# Designing a nanobody against glucose-inhibited division protein B

The target is glucose-inhibited division protein B from Thioalkalivibrio.

Target sequence: MQLGEKIVLKGINAVWLGLAMTALLVACGGERVSPVTLEQLAASAPAFNGELVETEGVVNRFDDPEHYWLEDDAINRVAVKPGSAVRDHLGENLRVVGRFSYHPEEGRRIEIDAAATAALRASP

Starting nanobody, numbered sequentially along the chain like the target: QVQLQESGGGLVQAGGSLRLSCAASGSSISILDMGWYRQAPGKEREFVATIFFDGYISYADSVKGRFTISRDNAKNTVYLQMNSLKPEDTAVYYCAVIRQRRRGSGDYYYYWGQGTQVTVSS

The two are predicted to dock like this:
Amino acid sequence: MQLGEKIVLKGINAVWLGLAMTALLVACGGERVSPVTLEQLAASAPAFNGELVETEGVVNRFDDPEHYWLEDDAINRVAVKPGSAVRDHLGENLRVVGRFSYHPEEGRRIEIDAAATAALRASP
Amino acid sequence: QVQLQESGGGLVQAGGSLRLSCAASGSSISILDMGWYRQAPGKEREFVATIFFDGYISYADSVKGRFTISRDNAKNTVYLQMNSLKPEDTAVYYCAVIRQRRRGSGDYYYYWGQGTQVTVSS
Repeated sequence: MQLGEKIVLKGINAVWLGLAMTALLVACGGERVSPVTLEQLAASAPAFNGELVETEGVVNRFDDPEHYWLEDDAINRVAVKPGSAVRDHLGENLRVVGRFSYHPEEGRRIEIDAAATAALRASP
Repeated sequence: QVQLQESGGGLVQAGGSLRLSCAASGSSISILDMGWYRQAPGKEREFVATIFFDGYISYADSVKGRFTISRDNAKNTVYLQMNSLKPEDTAVYYCAVIRQRRRGSGDYYYYWGQGTQVTVSS
């Protein structure tokens, strides 16, 4: 199984089978979670702009000014906000869910959905 | 591989201004951390300014308020606007791509441009 097909096999099938959950997905605009890699976000940022994504990477930061991002082995990076959502996971590989945005000047960013991200970490 | 070409250096009187440009090719600057460093004769190369992939900016204390780093991702170019120049700013200015050596480390690789001379006369 691979990156683009994760959405078909697990998250979307489980959530989408409930019609009431379909209404919640539309209302939240991001209940449809796109499982993506950092490489995909690096290569195709505009295509994911505004979408709710699930991704993973090692939490890293810079101190001045303090800011956080996720990165993979190829150093594909996406900034993450707020820093408090990842601060305790510095150096760890972390799966997150959040709203992805891309701006030509500000780059790639995920606003972390803290509840959805916590739910991922609680999953067996 | 990324290639960096600096331009905009020259001779200027104290109090004057210059704008340096760093044109990149081979990679999009929107995914890179890029910065300016400078080296005066007989001294170590020193940090001037960085613009990070996510738009954050850092400056050396000696240039805050006088220098402004910026970028134009569509032109794949990073700029350094240098105002209120002082003789102490005389140096070769280098554009650099900055990468962490390993995930989570504080060690960095630098990929340097060729440099451009800035000379500030009194």

Nothing here was tested in an assay; every structure and every effect on binding is a model's prediction.

## Step 1: F53->R

Problem: Is F53->R in the binder's CDR2 bad news for binding?

Solution: No, it is predicted to be neither good nor bad, and the starting design remains the running best. F53 lies against the target's W69, R77, V78 and A79. Arginine, in a shifted pose, touches the target's I75 and R77 and hydrogen-bonds to the I75 backbone. That bond may offset the lost packing and the repulsion from R77.

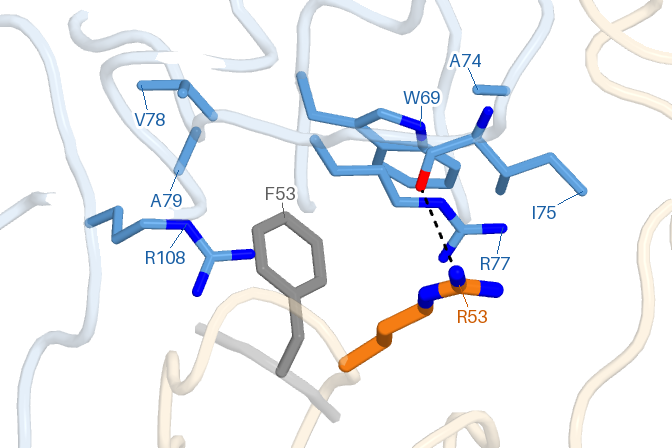
F53->R near the target's W69, I75 and R77, with the old side chain gray, the new one orange and target residues blue. Only one of the repeated predictions is pictured each time, with dashes for its possible hydrogen bonds; a bond that most other predictions lack is treated as absent in the text.

## Step 2: L32->T + G106->K

Problem: Judge the L32->T + G106->K variant: does binding drop?

Solution: No, predicted binding climbs, and this becomes the running best. Binder position 32 in CDR1 only grazes the target's R77, before and after. In CDR3, K106 hydrogen-bonds to the target's R61 backbone where glycine made no lasting contact, and the binder's Q100 and G104 gain bonds to the target's E71. A better-anchored CDR3 is plausible, though neither substitution is tested alone.

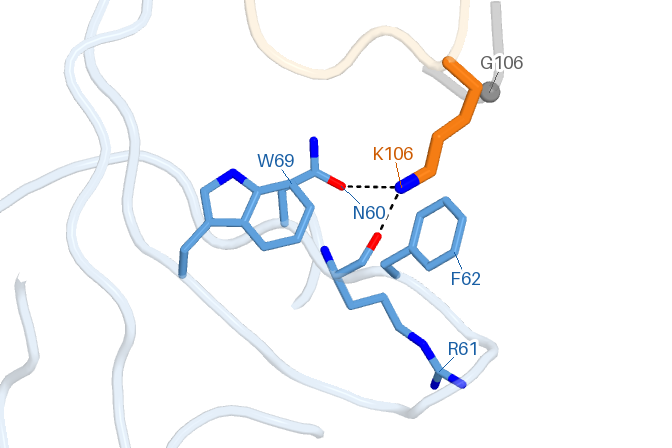
G106->K beside the target's N60, R61 and F62.

## Step 3: S58->I + Q100->H

Problem: Could S58->I + Q100->H boost affinity for the target?

Solution: No, it is predicted to reduce binding greatly, so the running best stays. In CDR2, I58 trades serine's hydrogen bond to the target's D64 backbone for contact with P65 and H67. In CDR3, H100 leaves the target's E71 and I75 for R61 and W69. The binder repositions and its F53 loses the target's W69 and V78, so the new contacts may not repay the old.

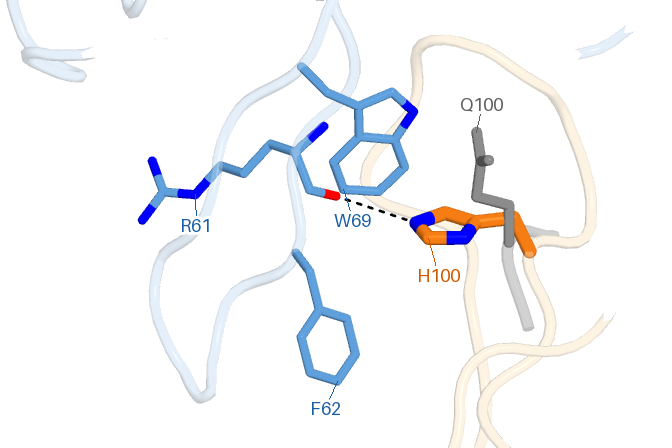
Q100->H near the target's R61, F62 and W69, with the old binder laid onto the new pose.

## Step 4: F52->L

Problem: Is binding impaired by F52->L?

Solution: Yes, predicted binding is severely impaired, and the substitution is dropped. F52 in CDR2 rests against the target's F62 and H67, whereas the leucine variant cannot be placed reliably. Leucine is also hydrophobic, so the size and flat shape of the phenyl ring probably matter here.

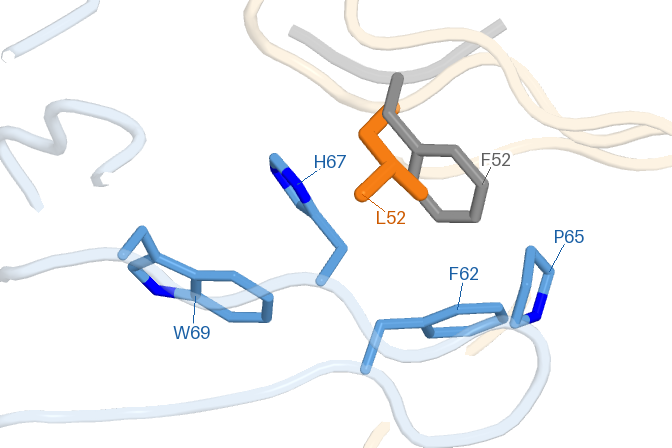
F52->L among the target's F62, P65, H67 and W69.

## Step 5: F52->Y + Q100->N + R103->T + G104->R

Problem: Does F52->Y + Q100->N + R103->T + G104->R improve the fit to the target?

Solution: No, modelled binding worsens greatly, and the running best is unchanged. The substitutions add a hydroxyl to the ring facing the target's F62, alter both CDR3 residues that hydrogen-bond to its E71, and remove the arginine paired with its D73. No dependable pose emerges, so the cause cannot be singled out.

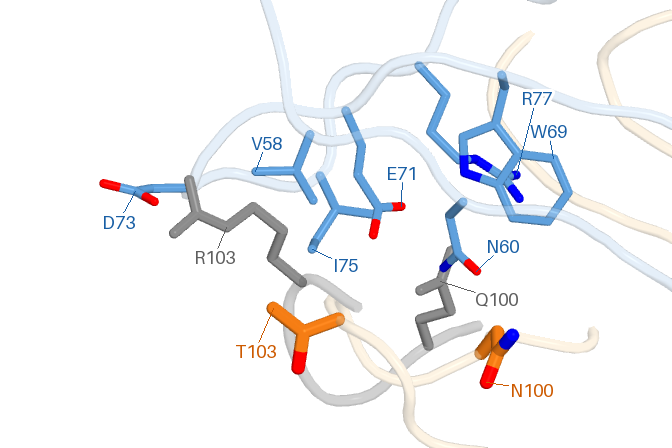
R103->T and Q100->N near the target's N60, E71 and D73, with the variant laid onto the earlier pose.

## Step 6: I31->S

Problem: Could you say whether I31->S is a favorable change?

Solution: Yes, it is predicted to be favorable and gives a new running best. I31 in CDR1 hydrogen-bonds to the target's R77 through its backbone only. Serine keeps that bond and adds others to the target's R77 backbone and R108, which the binder's S30 now also reaches. A small hydroxyl side chain seems to suit this polar spot in the current pose.

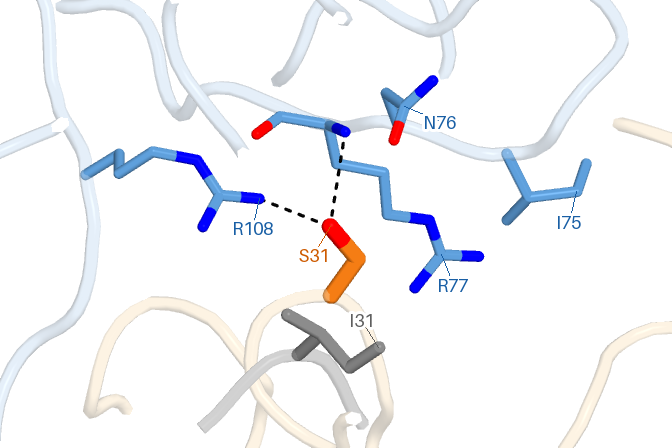
I31->S beside the target's R77 and R108.

## Step 7: S31->Y + Y56->W + R103->I + K106->H

Problem: Is S31->Y + Y56->W + R103->I + K106->H bad news for binding?

Solution: Yes, the prediction is very bad news, and none of it is kept. Y31 reaches the target's A42 but gives up the bond to its R77 backbone. W56 in CDR2 loses the target's K81, and I103 still touches its V58 and N60. H106 has only a hydrogen bond and packing where lysine had come to form a salt bridge with the target's D63. Several polar losses may add up.

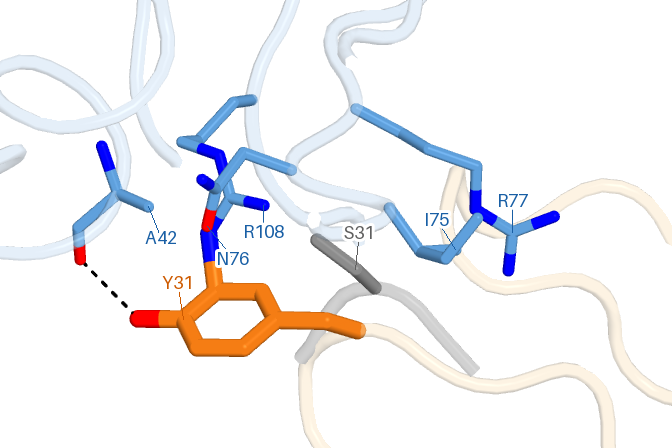
S31->Y near the target's A42, R77 and R108.

## Step 8: S31->V + F52->L + D54->S + Y108->K

Problem: Judge the S31->V + F52->L + D54->S + Y108->K variant: does binding drop?

Solution: Yes, predicted binding drops steeply, leaving the running best in place. The binder loses the S31 hydroxyl, the D54 side chain near the target's H67 and A79, and the F52 and Y108 rings against its F62. The complex cannot be modelled with confidence. F52->L did that alone in step 4, so little can be inferred about the others.

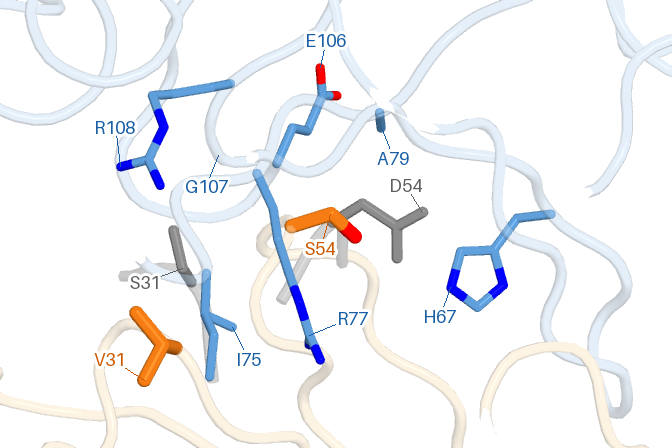
S31->V and D54->S near the target's H67, R77, A79 and R108.

## Step 9: D33->E + Y56->W

Problem: Could D33->E + Y56->W boost affinity?

Solution: No, it is expected to weaken binding and is not carried forward. D33 in CDR1 forms a salt bridge with the target's R77, but the longer glutamate touches F62 instead. W56 keeps the target's P65 and H67 while losing tyrosine's hydrogen bond to K81. Either loss could contribute, and keeping a charge evidently need not keep its pairing.

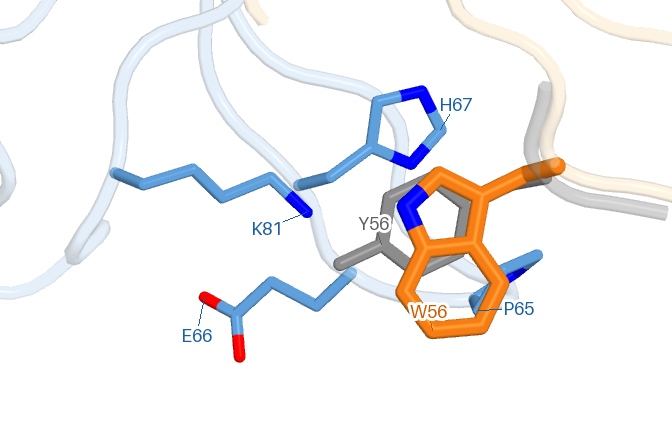
Y56->W beside the target's P65, H67 and K81.

## Step 10: G55->K + R99->S + G104->A + Y108->V

Problem: Is binding impaired by G55->K + R99->S + G104->A + Y108->V?

Solution: Yes, it is expected to be badly impaired, and the running best stands. Where glycine made little contact, K55 in CDR2 forms a salt bridge with the target's E106 but approaches its positive R109. In CDR3, positions 99, 104 and 108 lose a faint touch on the target's I75, a bond to N60 and packing against F62, respectively. A loosened CDR3 may outweigh the new charge pair.

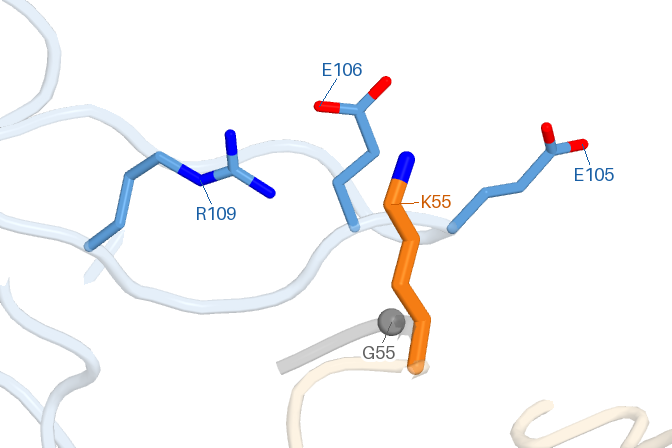
G55->K near the target's E105, E106 and R109.

## Step 11: S31->I + R99->E

Problem: Does S31->I + R99->E improve complementarity with the target?

Solution: No, computed binding worsens greatly, and both are discarded. I31 loses serine's bonds to the target's R77 and R108, and E99 makes no lasting contact where arginine brushed I75. The reversion undoes the favorable change of step 6, and the charge reversal may add to the cost.

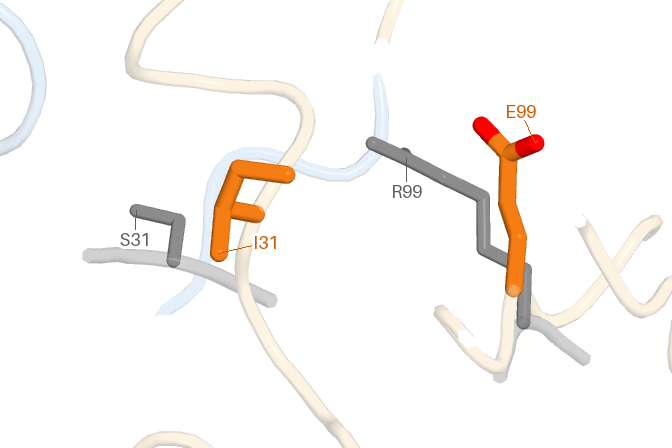
S31->I and R99->E, with the old binder laid onto the new pose and no target residue close enough to draw.

## Step 12: D54->S + G104->R

Problem: Would you call D54->S + G104->R a favorable change?

Solution: It is predicted to be neutral, so the running best stays. S54 gives up contact with the target's A79 but hydrogen-bonds to H67 and, through its backbone, to R109. R104 swaps glycine's backbone bond to the target's N60 for contact with N60 and G91. The gains and losses appear to balance.

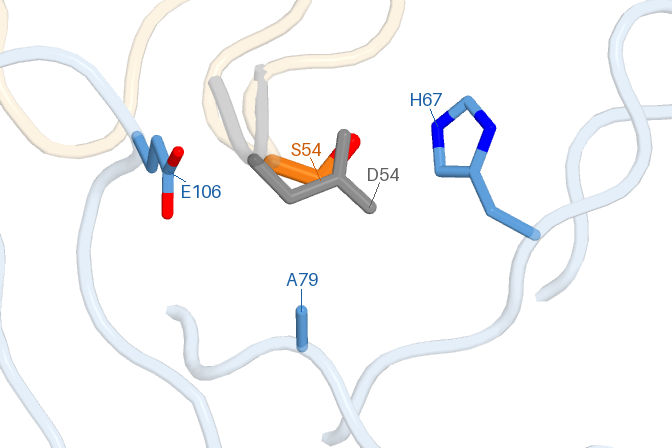
D54->S near the target's H67, A79 and E106.

## Step 13: S31->W

Problem: Is S31->W bad news for binding?

Solution: Yes, it is predicted to be very harmful and is not kept. Tryptophan leans on the target's R108 but makes none of serine's hydrogen bonds to R77 or R108. The binder's S30 also loses its bond to that R108. The bulky ring probably disrupts a polar network that this pose relies on.

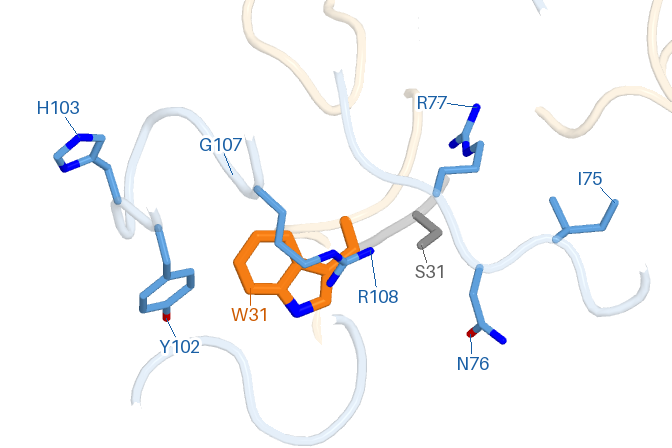
S31->W beside the target's R77 and R108.

## Step 14: F53->Y + R103->M

Problem: Judge the F53->Y + R103->M variant: does binding drop?

Solution: Yes, modelled binding drops sharply, and the running best holds. Y53 touches the target's I75 and R77 but leaves W69, V78 and A79, while M103 keeps V58 and loses N60. The binder settles differently, and its S31 no longer bonds to the target's R77. This rearrangement may be the cost, but it cannot be assigned to either substitution.

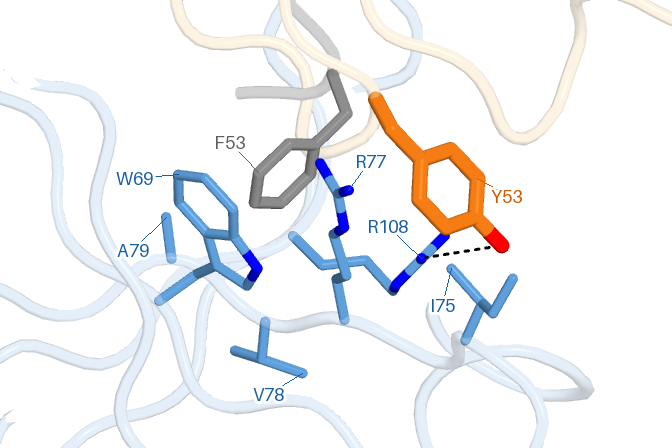
F53->Y near the target's W69, I75, R77 and A79.

## Step 15: D33->Q + R103->A + G104->D + Y108->F

Problem: Could D33->Q + R103->A + G104->D + Y108->F boost affinity?

Solution: No, predicted binding is much weaker, and the variant is set aside. Neutral Q33 touches the target's F62 instead of pairing with R77. A103 loses the target's V58, D104 trades a bond to N60 for contact with L90, and F108 stays against F62. The salt bridge lost in step 9 is missing again, which suggests that it matters without proving it.

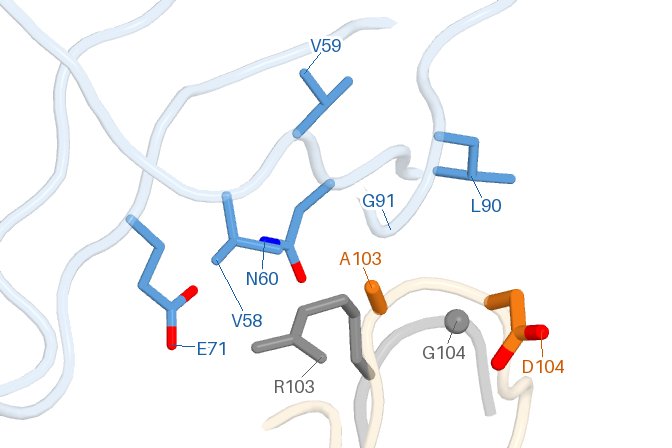
R103->A and G104->D near the target's V58, N60 and L90.

## Step 16: F52->I + F53->S + G55->D + K106->G

Problem: Is binding impaired by F52->I + F53->S + G55->D + K106->G?

Solution: Yes, predicted binding is heavily impaired, and nothing is carried forward. The binder loses both CDR2 phenyl rings and the lysine paired with the target's D63, and gains an acid where G55 bordered the target's E105 and E106. Its placement becomes uncertain. Losing F52 may be enough, given step 4.

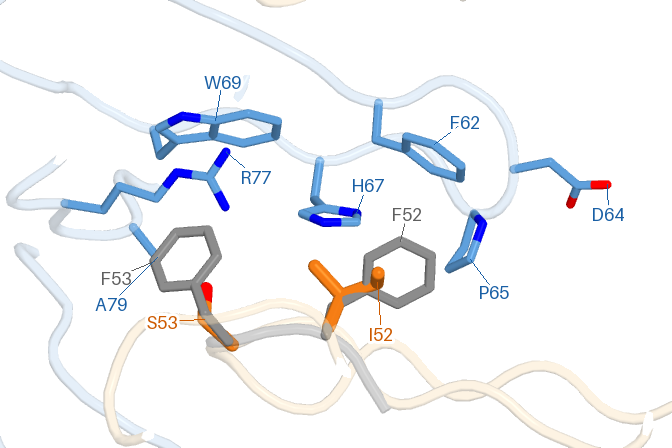
F53->S and F52->I near the target's F62, H67, W69 and R77, with the variant laid onto the earlier pose.

## Step 17: S31->D + F53->Y + Y56->F + Q100->N

Problem: Does S31->D + F53->Y + Y56->F + Q100->N improve the fit?

Solution: No, computed binding is far worse, and the running best remains. In an altered pose, D31 holds neither of the target's arginines R77 and R108, despite its opposite charge. Y53 retains only the target's R77, F56 only H67, and the shorter N100 loses the bond to N60. The interface seems to thin across all three binder loops.

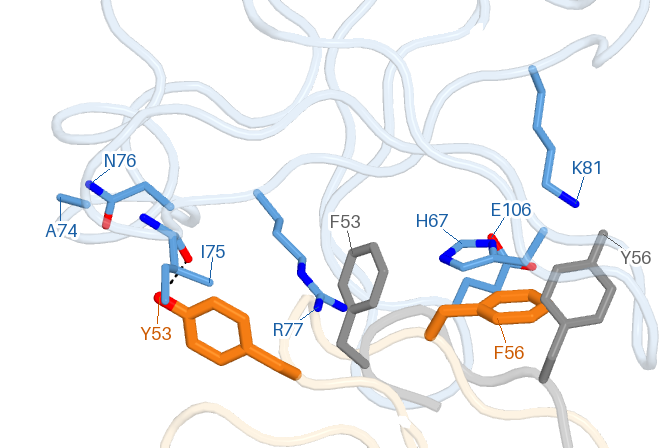
F53->Y and Y56->F near the target's H67, R77 and K81.

## Step 18: S31->I + F53->T + Y56->F + S58->N

Problem: Could you say whether S31->I + F53->T + Y56->F + S58->N is favorable?

Solution: Yes, it is predicted to be favorable and becomes the running best. As the binder shifts, I31 exchanges serine's hydrogen bonds for contact with the target's I75. T53 gives up the target's W69, V78 and A79, keeps R77, and bonds through its backbone to R108. F56 retains only the target's H67, and N58 reaches P65 where serine had no lasting contact.

The binder's D54 now also lies against the target's R77 and V78 and forms a backbone-to-backbone bond with R108. The smaller residue at 53 may allow this seating, though no substitution is isolated. S31->I and Y56->F both appeared in poorer variants, so their value probably depends on context.

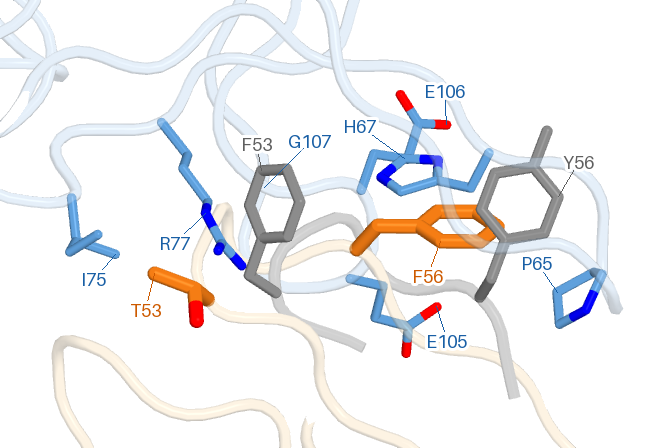
F53->T and Y56->F near the target's H67, R77 and E105.

## The overall best

The step 18 design is the overall best, with a confidently modelled interface and far better predicted binding than the start. It carries L32->T + F53->T + Y56->F + S58->N + G106->K, with position 31 back to isoleucine.

Final sequence: QVQLQESGGGLVQAGGSLRLSCAASGSSISITDMGWYRQAPGKEREFVATIFTDGFINYADSVKGRFTISRDNAKNTVYLQMNSLKPEDTAVYYCAVIRQRRRGSKDYYYYWGQGTQVTVSS

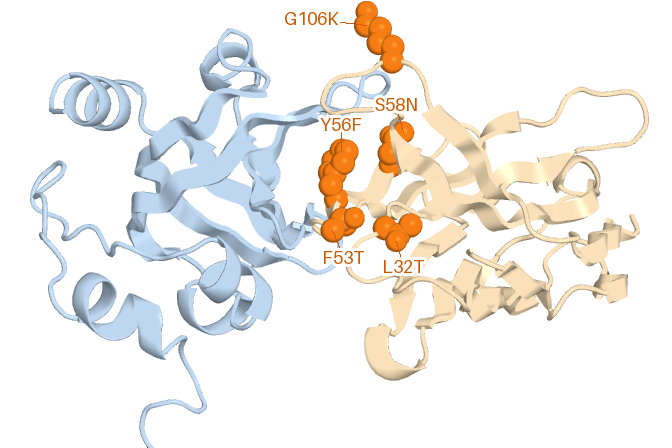
The final complex, with the target pale blue, the binder pale orange and side chains that differ from the start as orange spheres.

## What this target wants from a binder

The predictions most clearly favor phenylalanine at binder position 52, against the target's F62, P65 and H67. They also favor aspartate at 33, paired with the target's R77, although it is never changed alone.

In the most favored arrangement, a small T53 and its neighbor D54 lie along the target's R77, with their backbones bonded to R108. The binder's F56 and N58 cover the target's H67 and P65, and its I57 backbone bonds to E105. Position 31 depends on the pose: serine is favored beside the target's R77 and R108, while isoleucine is accommodated against I75.

In CDR3, the favored design uses polar Q100 and the G104 backbone to hydrogen-bond to the target's N60, and positive R103 to pair with its E71. The long K106 reaches the target's D63, and aromatic Y108 joins I98 against its F62.

The predictions argue against replacing the binder's F52 and against a bulky aromatic at 31. More tentatively, they disfavor tyrosine at 53, tryptophan at 56, breaking the D33 salt bridge, and stripping several CDR3 contacts at once.